# Sequence variants of a nanobody against a Bacillaceae peptidoglycan hydrolase-like protein

The target is a peptidoglycan hydrolase-like protein with a peptidoglycan-binding domain, from Bacillaceae.

Target sequence: MILRHGDRGKNVEQLQEDLLTLGENLPNYGADGHFGDETEAAVRSFQSRHNLHVDGVVGPETFGQIERLLAADEELYRVQVGAFSTRENAETIEEQLKNDGYDTYIVKG

Starting nanobody sequence: QVQLQESGGGLVQAGGSLRLSCAASGGKHPLDTMGWFRQAPGKEREFVAASVGSGGTTYYADSVRGRFTISRDNAKNTVYLEMNSLKPEDTAVYYCAADRYVLDDPDEPENYFFWGQGTQVTVSS

A model of the two together, with the target as the first chain:
Amino acid sequence: MILRHGDRGKNVEQLQEDLLTLGENLPNYGADGHFGDETEAAVRSFQSRHNLHVDGVVGPETFGQIERLLAADEELYRVQVGAFSTRENAETIEEQLKNDGYDTYIVKG
Amino acid sequence: QVQLQESGGGLVQAGGSLRLSCAASGGKHPLDTMGWFRQAPGKEREFVAASVGSGGTTYYADSVRGRFTISRDNAKNTVYLEMNSLKPEDTAVYYCAADRYVLDDPDEPENYFFWGQGTQVTVSS
Repeated sequence: MILRHGDRGKNVEQLQEDLLTLGENLPNYGADGHFGDETEAAVRSFQSRHNLHVDGVVGPETFGQIERLLAADEELYRVQVGAFSTRENAETIEEQLKNDGYDTYIVKG
Repeated sequence: QVQLQESGGGLVQAGGSLRLSCAASGGKHPLDTMGWFRQAPGKEREFVAASVGSGGTTYYADSVRGRFTISRDNAKNTVYLEMNSLKPEDTAVYYCAADRYVLDDPDEPENYFFWGQGTQVTVSS
């Protein structure tokens, strides 16, 4: 299966959601199911970051890397650095950790 | 991550029937394509059947059309292969395969990211 500029539909929407999950940007249209210039740019950026052939076309190699990265995200070892009764206190610690170079996020639960 | 588990294989006489099941577990996203492939000793893995997309469009290899039926229970994340009028030529390891995308060429094994371990089907003459 190949997805490229001009393609439309559910597969394009899923690709766009995957690219957003994996840290690419779709600032104007988001996951709208239309493979346009901004989606092609996000694909080229993804391919470059992961040392793939940079052609802006999503084929088996690019799909494979997407799936591997999504699976690897599920296997991360996470360290919870605190539990707070207010979001503001959690955000204070998160900002300190981000300033120290850590990639962080907050979960409510 | 997604894991696929086949069951229902076994030994059956020619002309008999079997029903294979493949249960999917562990994924965060729906599997839009699920299918069956098979591999006999000394042969390449070949396409059997697929169920594609939310509409459940079915595809069959010519060698099994009219004898095999693929179906899907989305609530259980399970795909089935009902095999009737079995022939010795149907003897193979049957593999479940799946992908998160709606495949437009579901008969190509390289398009599937997720695979089961396989279940043996043996059809005696």

All structures and all verdicts on binding given here are computed, not measured; residues are numbered sequentially along each chain.

## 1. His29Arg

The first variant changes His29 in CDR1 of the nanobody to arginine. In the starting model, His29 has no steady contact with the target. With the mutation, the modelled interface improves, and the variant becomes the incumbent. Arg29 packs against target Leu70 and forms salt bridges with target Asp73 and Glu74, while the backbone of neighbouring binder Lys28 gains a hydrogen bond to Glu74. The likely reason is charge: a positive side chain now faces two acidic residues.

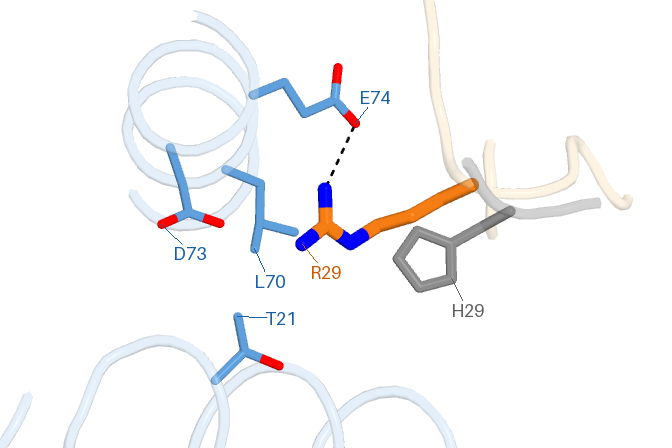
His29Arg, with the old side chain in gray, the new one in orange and target residues Thr21, Leu70, Asp73 and Glu74 in blue. Here and below, any dashes link polar atoms that lie close in one sampled model; the text goes by what most predictions agree on, which may be fewer bonds.

## 2. Val102Trp

Val102 lies in CDR3, where its backbone hydrogen-bonds to target Asn11. This variant replaces its side chain with the much larger, aromatic one of tryptophan. The modelled interaction stays about as strong as before, so the incumbent is kept. Trp102 packs on target Lys10, and binder Phe113 picks up a contact with target Arg68. The hydrogen bond to Asn11 persists, as it can when the backbone rather than the side chain makes it. The added contacts seem to bring little net benefit.

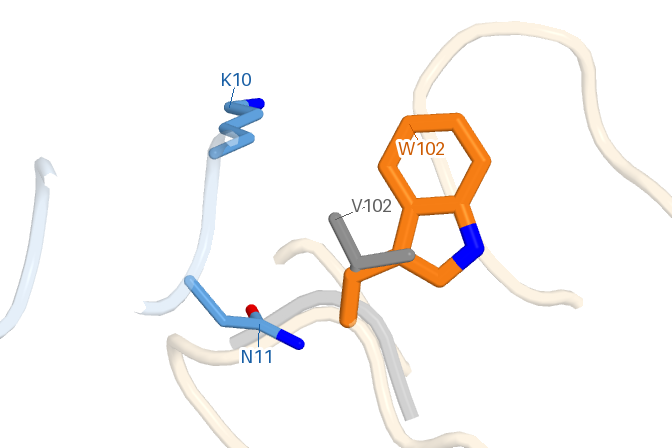
Val102Trp beside target residues Lys10 and Asn11.

## 3. Asp104Trp

Asp104, also in CDR3, makes no steady contact with the target in the incumbent. The mutation exchanges its small, negatively charged side chain for a large aromatic one. The modelled interaction gets stronger, and this variant is carried forward as the new incumbent. Trp104 packs on target Met1 and Leu3, and binder Asn111 now packs on Met1 as well. A plausible reason is that an uncharged side chain is better suited than aspartate to these nonpolar neighbours.

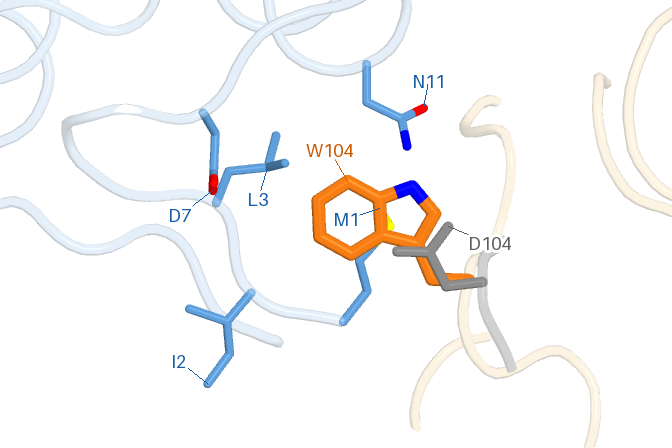
Asp104Trp near target residues Met1, Ile2, Leu3, Asp7 and Asn11.

## 4. Lys28Tyr/Asp105Ile

Two mutations are combined here. In CDR1, Lys28 packs on target Glu74 and hydrogen-bonds to it through its backbone; it becomes tyrosine. In CDR3, Asp105, which only grazes target Met1, becomes isoleucine. The modelled interface deteriorates sharply, and the incumbent stands. The prediction no longer places the binder reliably, so no new contacts can be read from it. Losing lysine's positive charge beside Glu74 may contribute, but the pair cannot be separated.

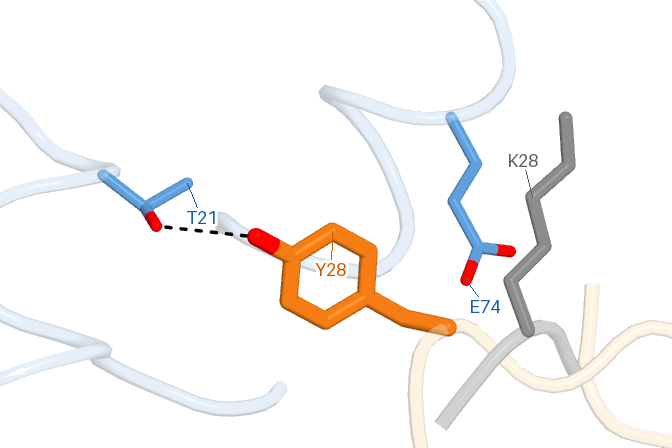
Lys28Tyr, one of the two mutations, beside target residues Thr21 and Glu74.

## 5. Phe113Tyr

Near the end of CDR3, Phe113 packs on target Gly64, Glu67 and Arg68. Tyrosine keeps the aromatic ring and adds a hydroxyl group. The modelled interface is essentially unchanged, and the incumbent remains in place. Tyr113 still packs on Gly64 and Glu67 but loses its contact with Arg68. The retained ring probably accounts for the similar result, with the hydroxyl finding no recorded partner on the target.

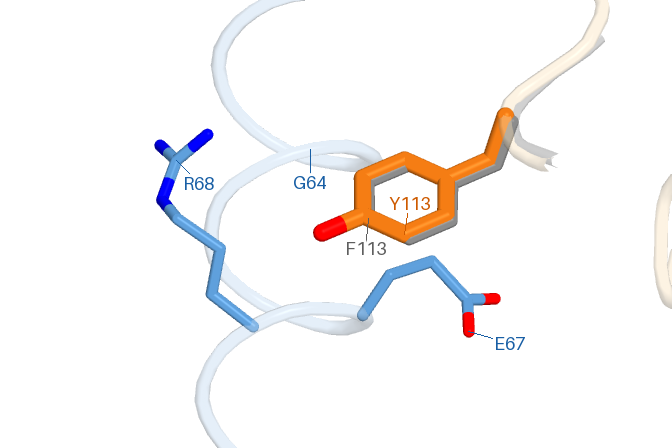
Phe113Tyr against target residues Gly64, Glu67 and Arg68.

## 6. Gly27Asn/Phe113Arg

Gly27 in CDR1 makes only marginal contact with target Glu74 and is changed to asparagine. In the same variant, Phe113, with its packing on Gly64, Glu67 and Arg68, becomes arginine. The modelled interaction becomes much weaker, and the incumbent is retained. Asn27 has no steady contact, while Arg113 packs on target Phe63 and Glu67. Elsewhere, binder Arg29 gives up Leu70 and Glu74 for a salt bridge with target Glu17, binder Asp32 packs on Lys10, and binder Arg100 no longer packs on Glu67. A displaced CDR1 contact network is a likely factor, though neither mutation can be singled out.

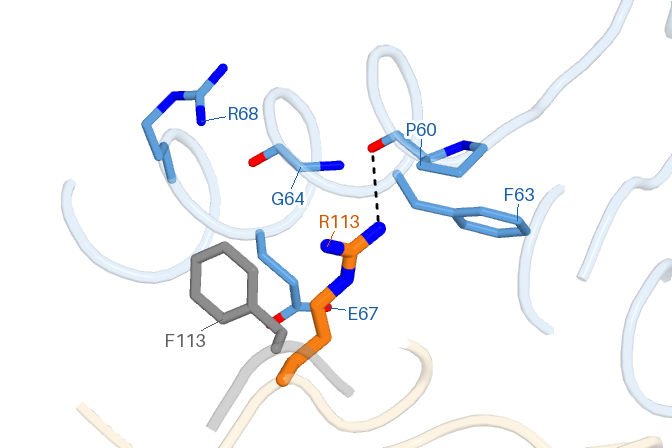
Phe113Arg, from the paired variant, with target residues Pro60, Phe63, Gly64, Glu67 and Arg68.

## 7. Arg29Gln/Asn111Val

Arg29 packs on target Leu70 and forms a salt bridge with Glu74; here it becomes glutamine, which is polar but uncharged. Asn111 in CDR3, whose side chain hydrogen-bonds to the backbone of target Met1 and also packs on that residue, becomes valine. The modelled interface deteriorates severely, leaving the incumbent unchanged. No dependable arrangement of the complex emerges. Glutamine cannot form the salt bridge and valine's side chain cannot hydrogen-bond, so either loss, or both, could be responsible.

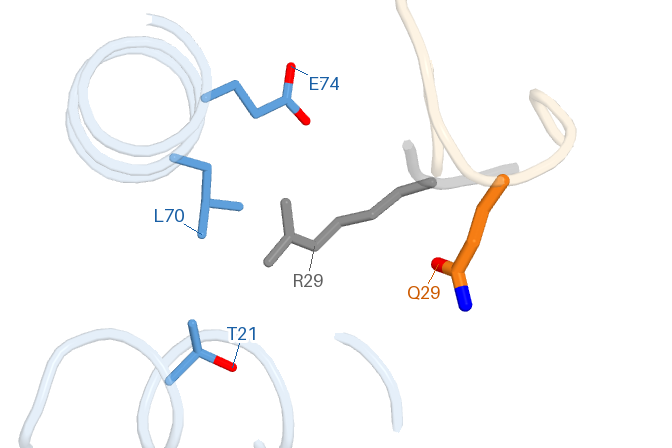
Arg29Gln, with the variant laid onto the incumbent's pose, near target residues Thr21, Leu70 and Glu74.

## 8. Arg29Asn/Leu103Arg

Arg29, with the same contacts to Leu70 and Glu74, is now changed to asparagine. Alongside it, Leu103 in CDR3, which packs on target Met1, becomes arginine. The modelled interaction is far weaker, and the incumbent is not replaced. Asn29 has no steady contact, whereas Arg103 still packs on Met1. Binder Lys28 loses its packing on Glu74, Trp104 its packing on Leu3, and Asn111 its hydrogen bond to Met1; binder Asp99 also comes close to the like-charged Glu67. The lost charge at position 29 is a reasonable suspect, but Leu103Arg may matter too.

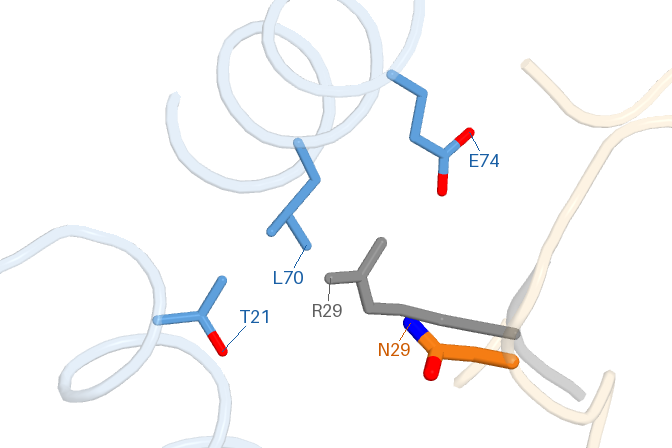
Arg29Asn, from the paired variant, near target residues Thr21, Leu70 and Glu74.

## 9. Tyr101Ile/Leu103Trp

Tyr101 in CDR3 packs on target Met1, Asn11, Gln14, Leu15 and Phe63, and hydrogen-bonds to Asp18. It becomes isoleucine, while Leu103, packed on Met1, becomes tryptophan. The modelled interface deteriorates greatly, and the incumbent holds. The binder's placement becomes unreliable. Isoleucine is nonpolar but has neither tyrosine's ring nor its hydroxyl, a loss that may weigh heavily; the contribution of Trp103 remains unresolved.

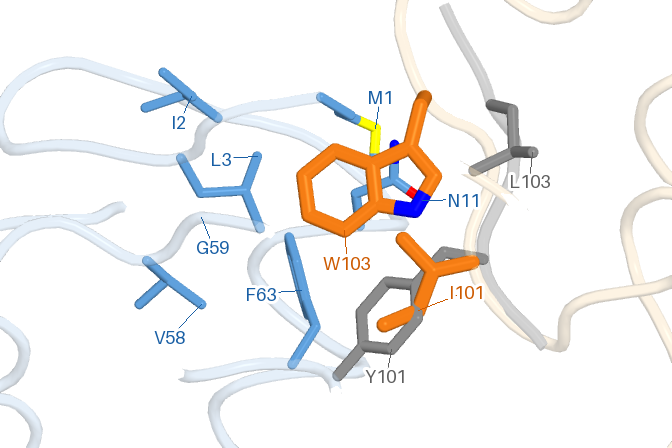
Tyr101Ile/Leu103Trp laid onto the incumbent's pose, with target residues Met1, Ile2, Leu3, Asn11, Val58, Gly59 and Phe63.

## 10. Leu103Thr

This variant changes Leu103 alone, exchanging a nonpolar side chain that packs on target Met1 for the smaller, more polar one of threonine. The modelled interaction gets very much weaker, and the incumbent is kept. The model offers no trustworthy contacts for Thr103. With no other mutation present, the result points to position 103 itself, probably because threonine supplies less nonpolar surface for Met1.

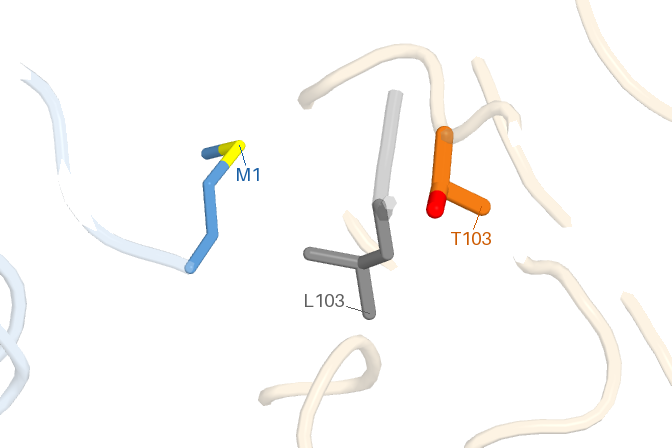
Leu103Thr beside target residue Met1.

## 11. Arg100Lys

Arg100 in CDR3 forms salt bridges with target Asp18 and Glu67 and packs on Glu67. Lysine preserves the positive charge but has a different, slimmer head group. The modelled interface deteriorates drastically, so the incumbent continues unchanged. The predicted complex is no longer well defined. Charge alone therefore appears insufficient here; arginine's broader head group, with more hydrogen-bonding capacity, may be better able to serve two acidic residues.

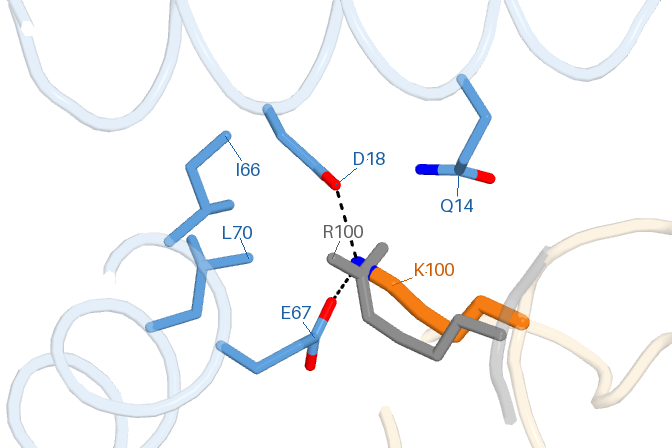
Arg100Lys among target residues Gln14, Asp18, Ile66, Glu67 and Leu70.

## 12. Asp32Ala

Asp32 in CDR1 forms a salt bridge with target Lys10. Alanine removes the charge and most of the side chain. The modelled interaction hardly changes, and the incumbent, with Asp32, is retained. Ala32 makes no steady contact with the target. The salt bridge thus seems to add little to the predicted binding in this setting, perhaps because the other contacts suffice without it.

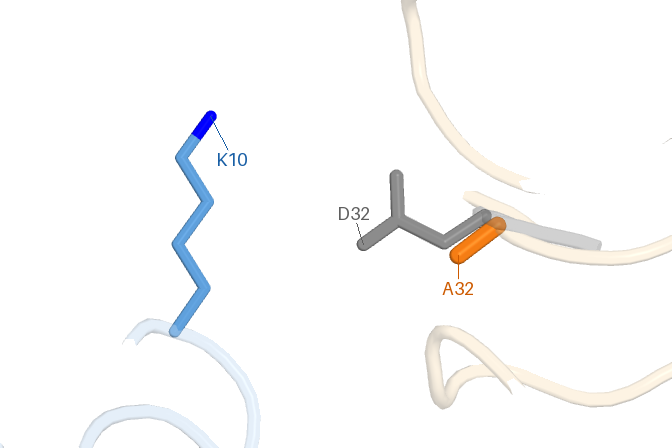
Asp32Ala opposite target residue Lys10.

## 13. Leu103Tyr

Leu103, packed on target Met1, is again changed alone, this time to tyrosine, which is larger, aromatic and carries a hydroxyl group. The modelled interface deteriorates markedly, and the incumbent stays. No reliable set of contacts replaces the old one. Together with the threonine result, this suggests that position 103 is sensitive to both size and polarity, with leucine a better match for Met1.

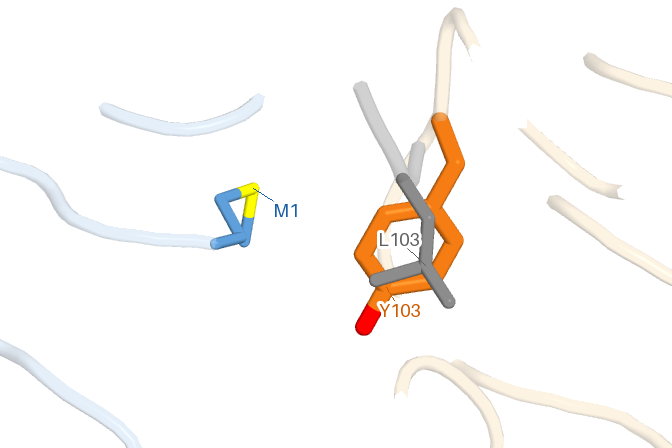
Leu103Tyr beside target residue Met1.

## 14. Gly26Val/Phe113Met

Gly26 in CDR1 lies at the margin of contact with target Glu74 and becomes valine. Phe113, packed on Gly64, Glu67 and Arg68, becomes methionine, which is nonpolar but not aromatic. The modelled interaction gets weaker, and the variant is not carried forward. Val26 has no steady contact; Met113 packs on Phe63, Gly64 and Glu67. Binder Lys28 no longer packs on Glu74, nor binder Asn111 on Met1. Those losses may explain the decline, but not which mutation causes it.

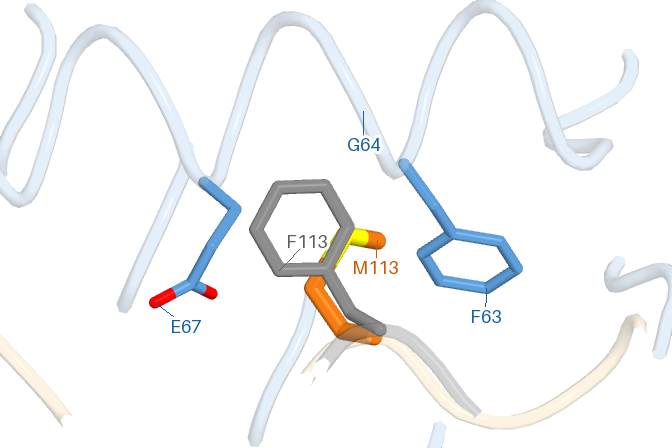
Phe113Met, with the old binder laid onto the new pose, near target residues Phe63, Gly64 and Glu67.

## 15. Val52Thr/Trp104Thr

Val52 in CDR2 has no steady contact with the target, while Trp104 in CDR3 packs on target Met1 and Leu3. Both become threonine. The modelled interface improves, and this variant becomes the new incumbent. Thr52 still makes no steady contact, and Thr104 only brushes Met1. The recorded contacts do not explain the gain, nor can it be assigned to either mutation.

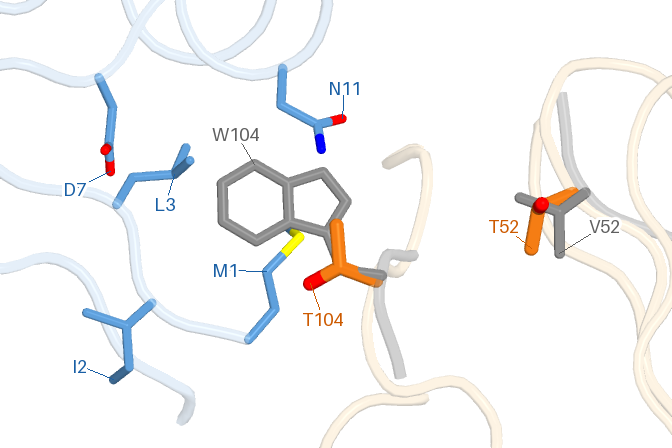
Val52Thr/Trp104Thr with target residues Met1, Ile2, Leu3, Asp7 and Asn11.

## 16. Gly27Leu/Tyr101Arg

Gly27, barely in reach of target Glu74, becomes leucine. Tyr101 becomes arginine; the tyrosine packs on Met1, Asn11, Gln14, Leu15 and Phe63, and hydrogen-bonds to Asp18 and to the backbone of Leu15. The modelled interaction is much weaker, and the incumbent is preserved. Leu27 has no steady contact, and Arg101 packs only on Met1 and Phe63. Binder Arg100 gains packing and a backbone hydrogen bond to Gln14, but the contacts of Arg29 with Asp73, Leu103 with Met1 and Phe113 with Gly64 disappear. Replacing tyrosine's ring and hydroxyl is a likely contributor, with Gly27Leu not excluded.

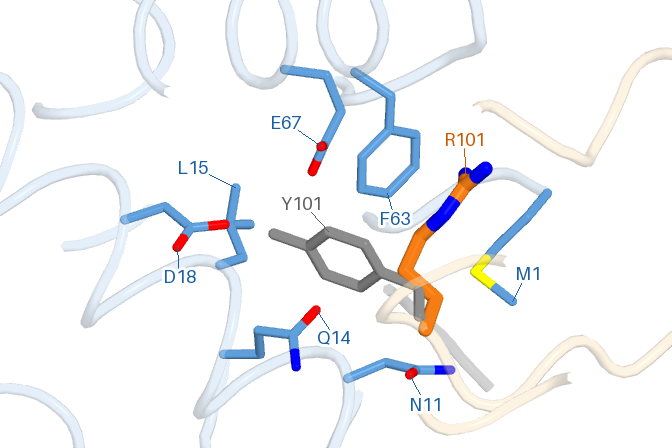
Tyr101Arg, from the paired variant, among target residues Met1, Asn11, Gln14, Leu15, Asp18, Phe63 and Glu67.

## The best design

The best design overall is the incumbent from variant 15. It differs from the start by His29Arg, Val52Thr and Asp104Thr, and its modelled interaction is far stronger.

Final nanobody sequence: QVQLQESGGGLVQAGGSLRLSCAASGGKRPLDTMGWFRQAPGKEREFVAASTGSGGTTYYADSVRGRFTISRDNAKNTVYLEMNSLKPEDTAVYYCAADRYVLTDPDEPENYFFWGQGTQVTVSS

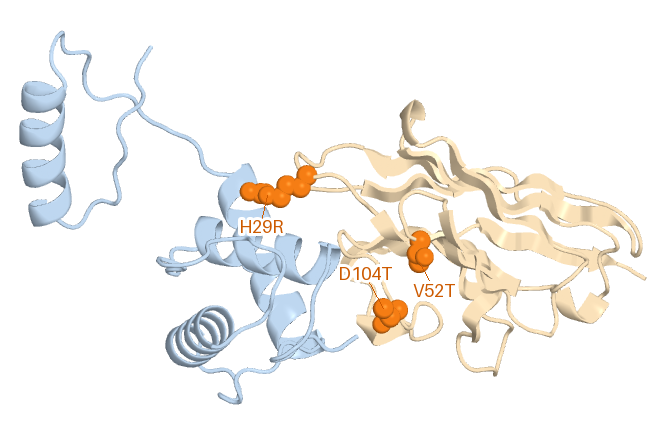
The whole final complex, with the target in pale blue, the binder in pale orange and the side chains that differ from the start as orange spheres.

## What this target wants from a binder

The predictions favor a CDR3 centred on Arg100, Tyr101 and Leu103. Position 100 calls for arginine facing Asp18 and Glu67, since lysine fails there despite its charge. Position 103 favors leucine against Met1: threonine and tyrosine each fare far worse alone. At position 101, tyrosine combines broad packing with hydrogen bonds; isoleucine and arginine both accompany large losses, though always with a second mutation.

In CDR1, a positive side chain at position 29 suits the acidic Asp73 and Glu74. Arginine helps when introduced alone, while the losses with glutamine and asparagine come in paired variants. Keeping Lys28 and Asn111 is prudent, but their individual importance is untested.

Position 113 accepts phenylalanine or tyrosine, which favors an aromatic ring; the evidence against arginine and methionine is confounded by CDR1 mutations. Positions 32 and 102 appear tolerant of the changes tried. At position 104, tryptophan improves on aspartate, and threonine paired with Thr52 improves further, so an uncharged residue looks preferable, and extensive contact there is not essential.

The predictions thus advise against disturbing Arg100 or Leu103, giving up the positive charge at position 29, or assuming that a larger side chain or an extra contact will strengthen binding.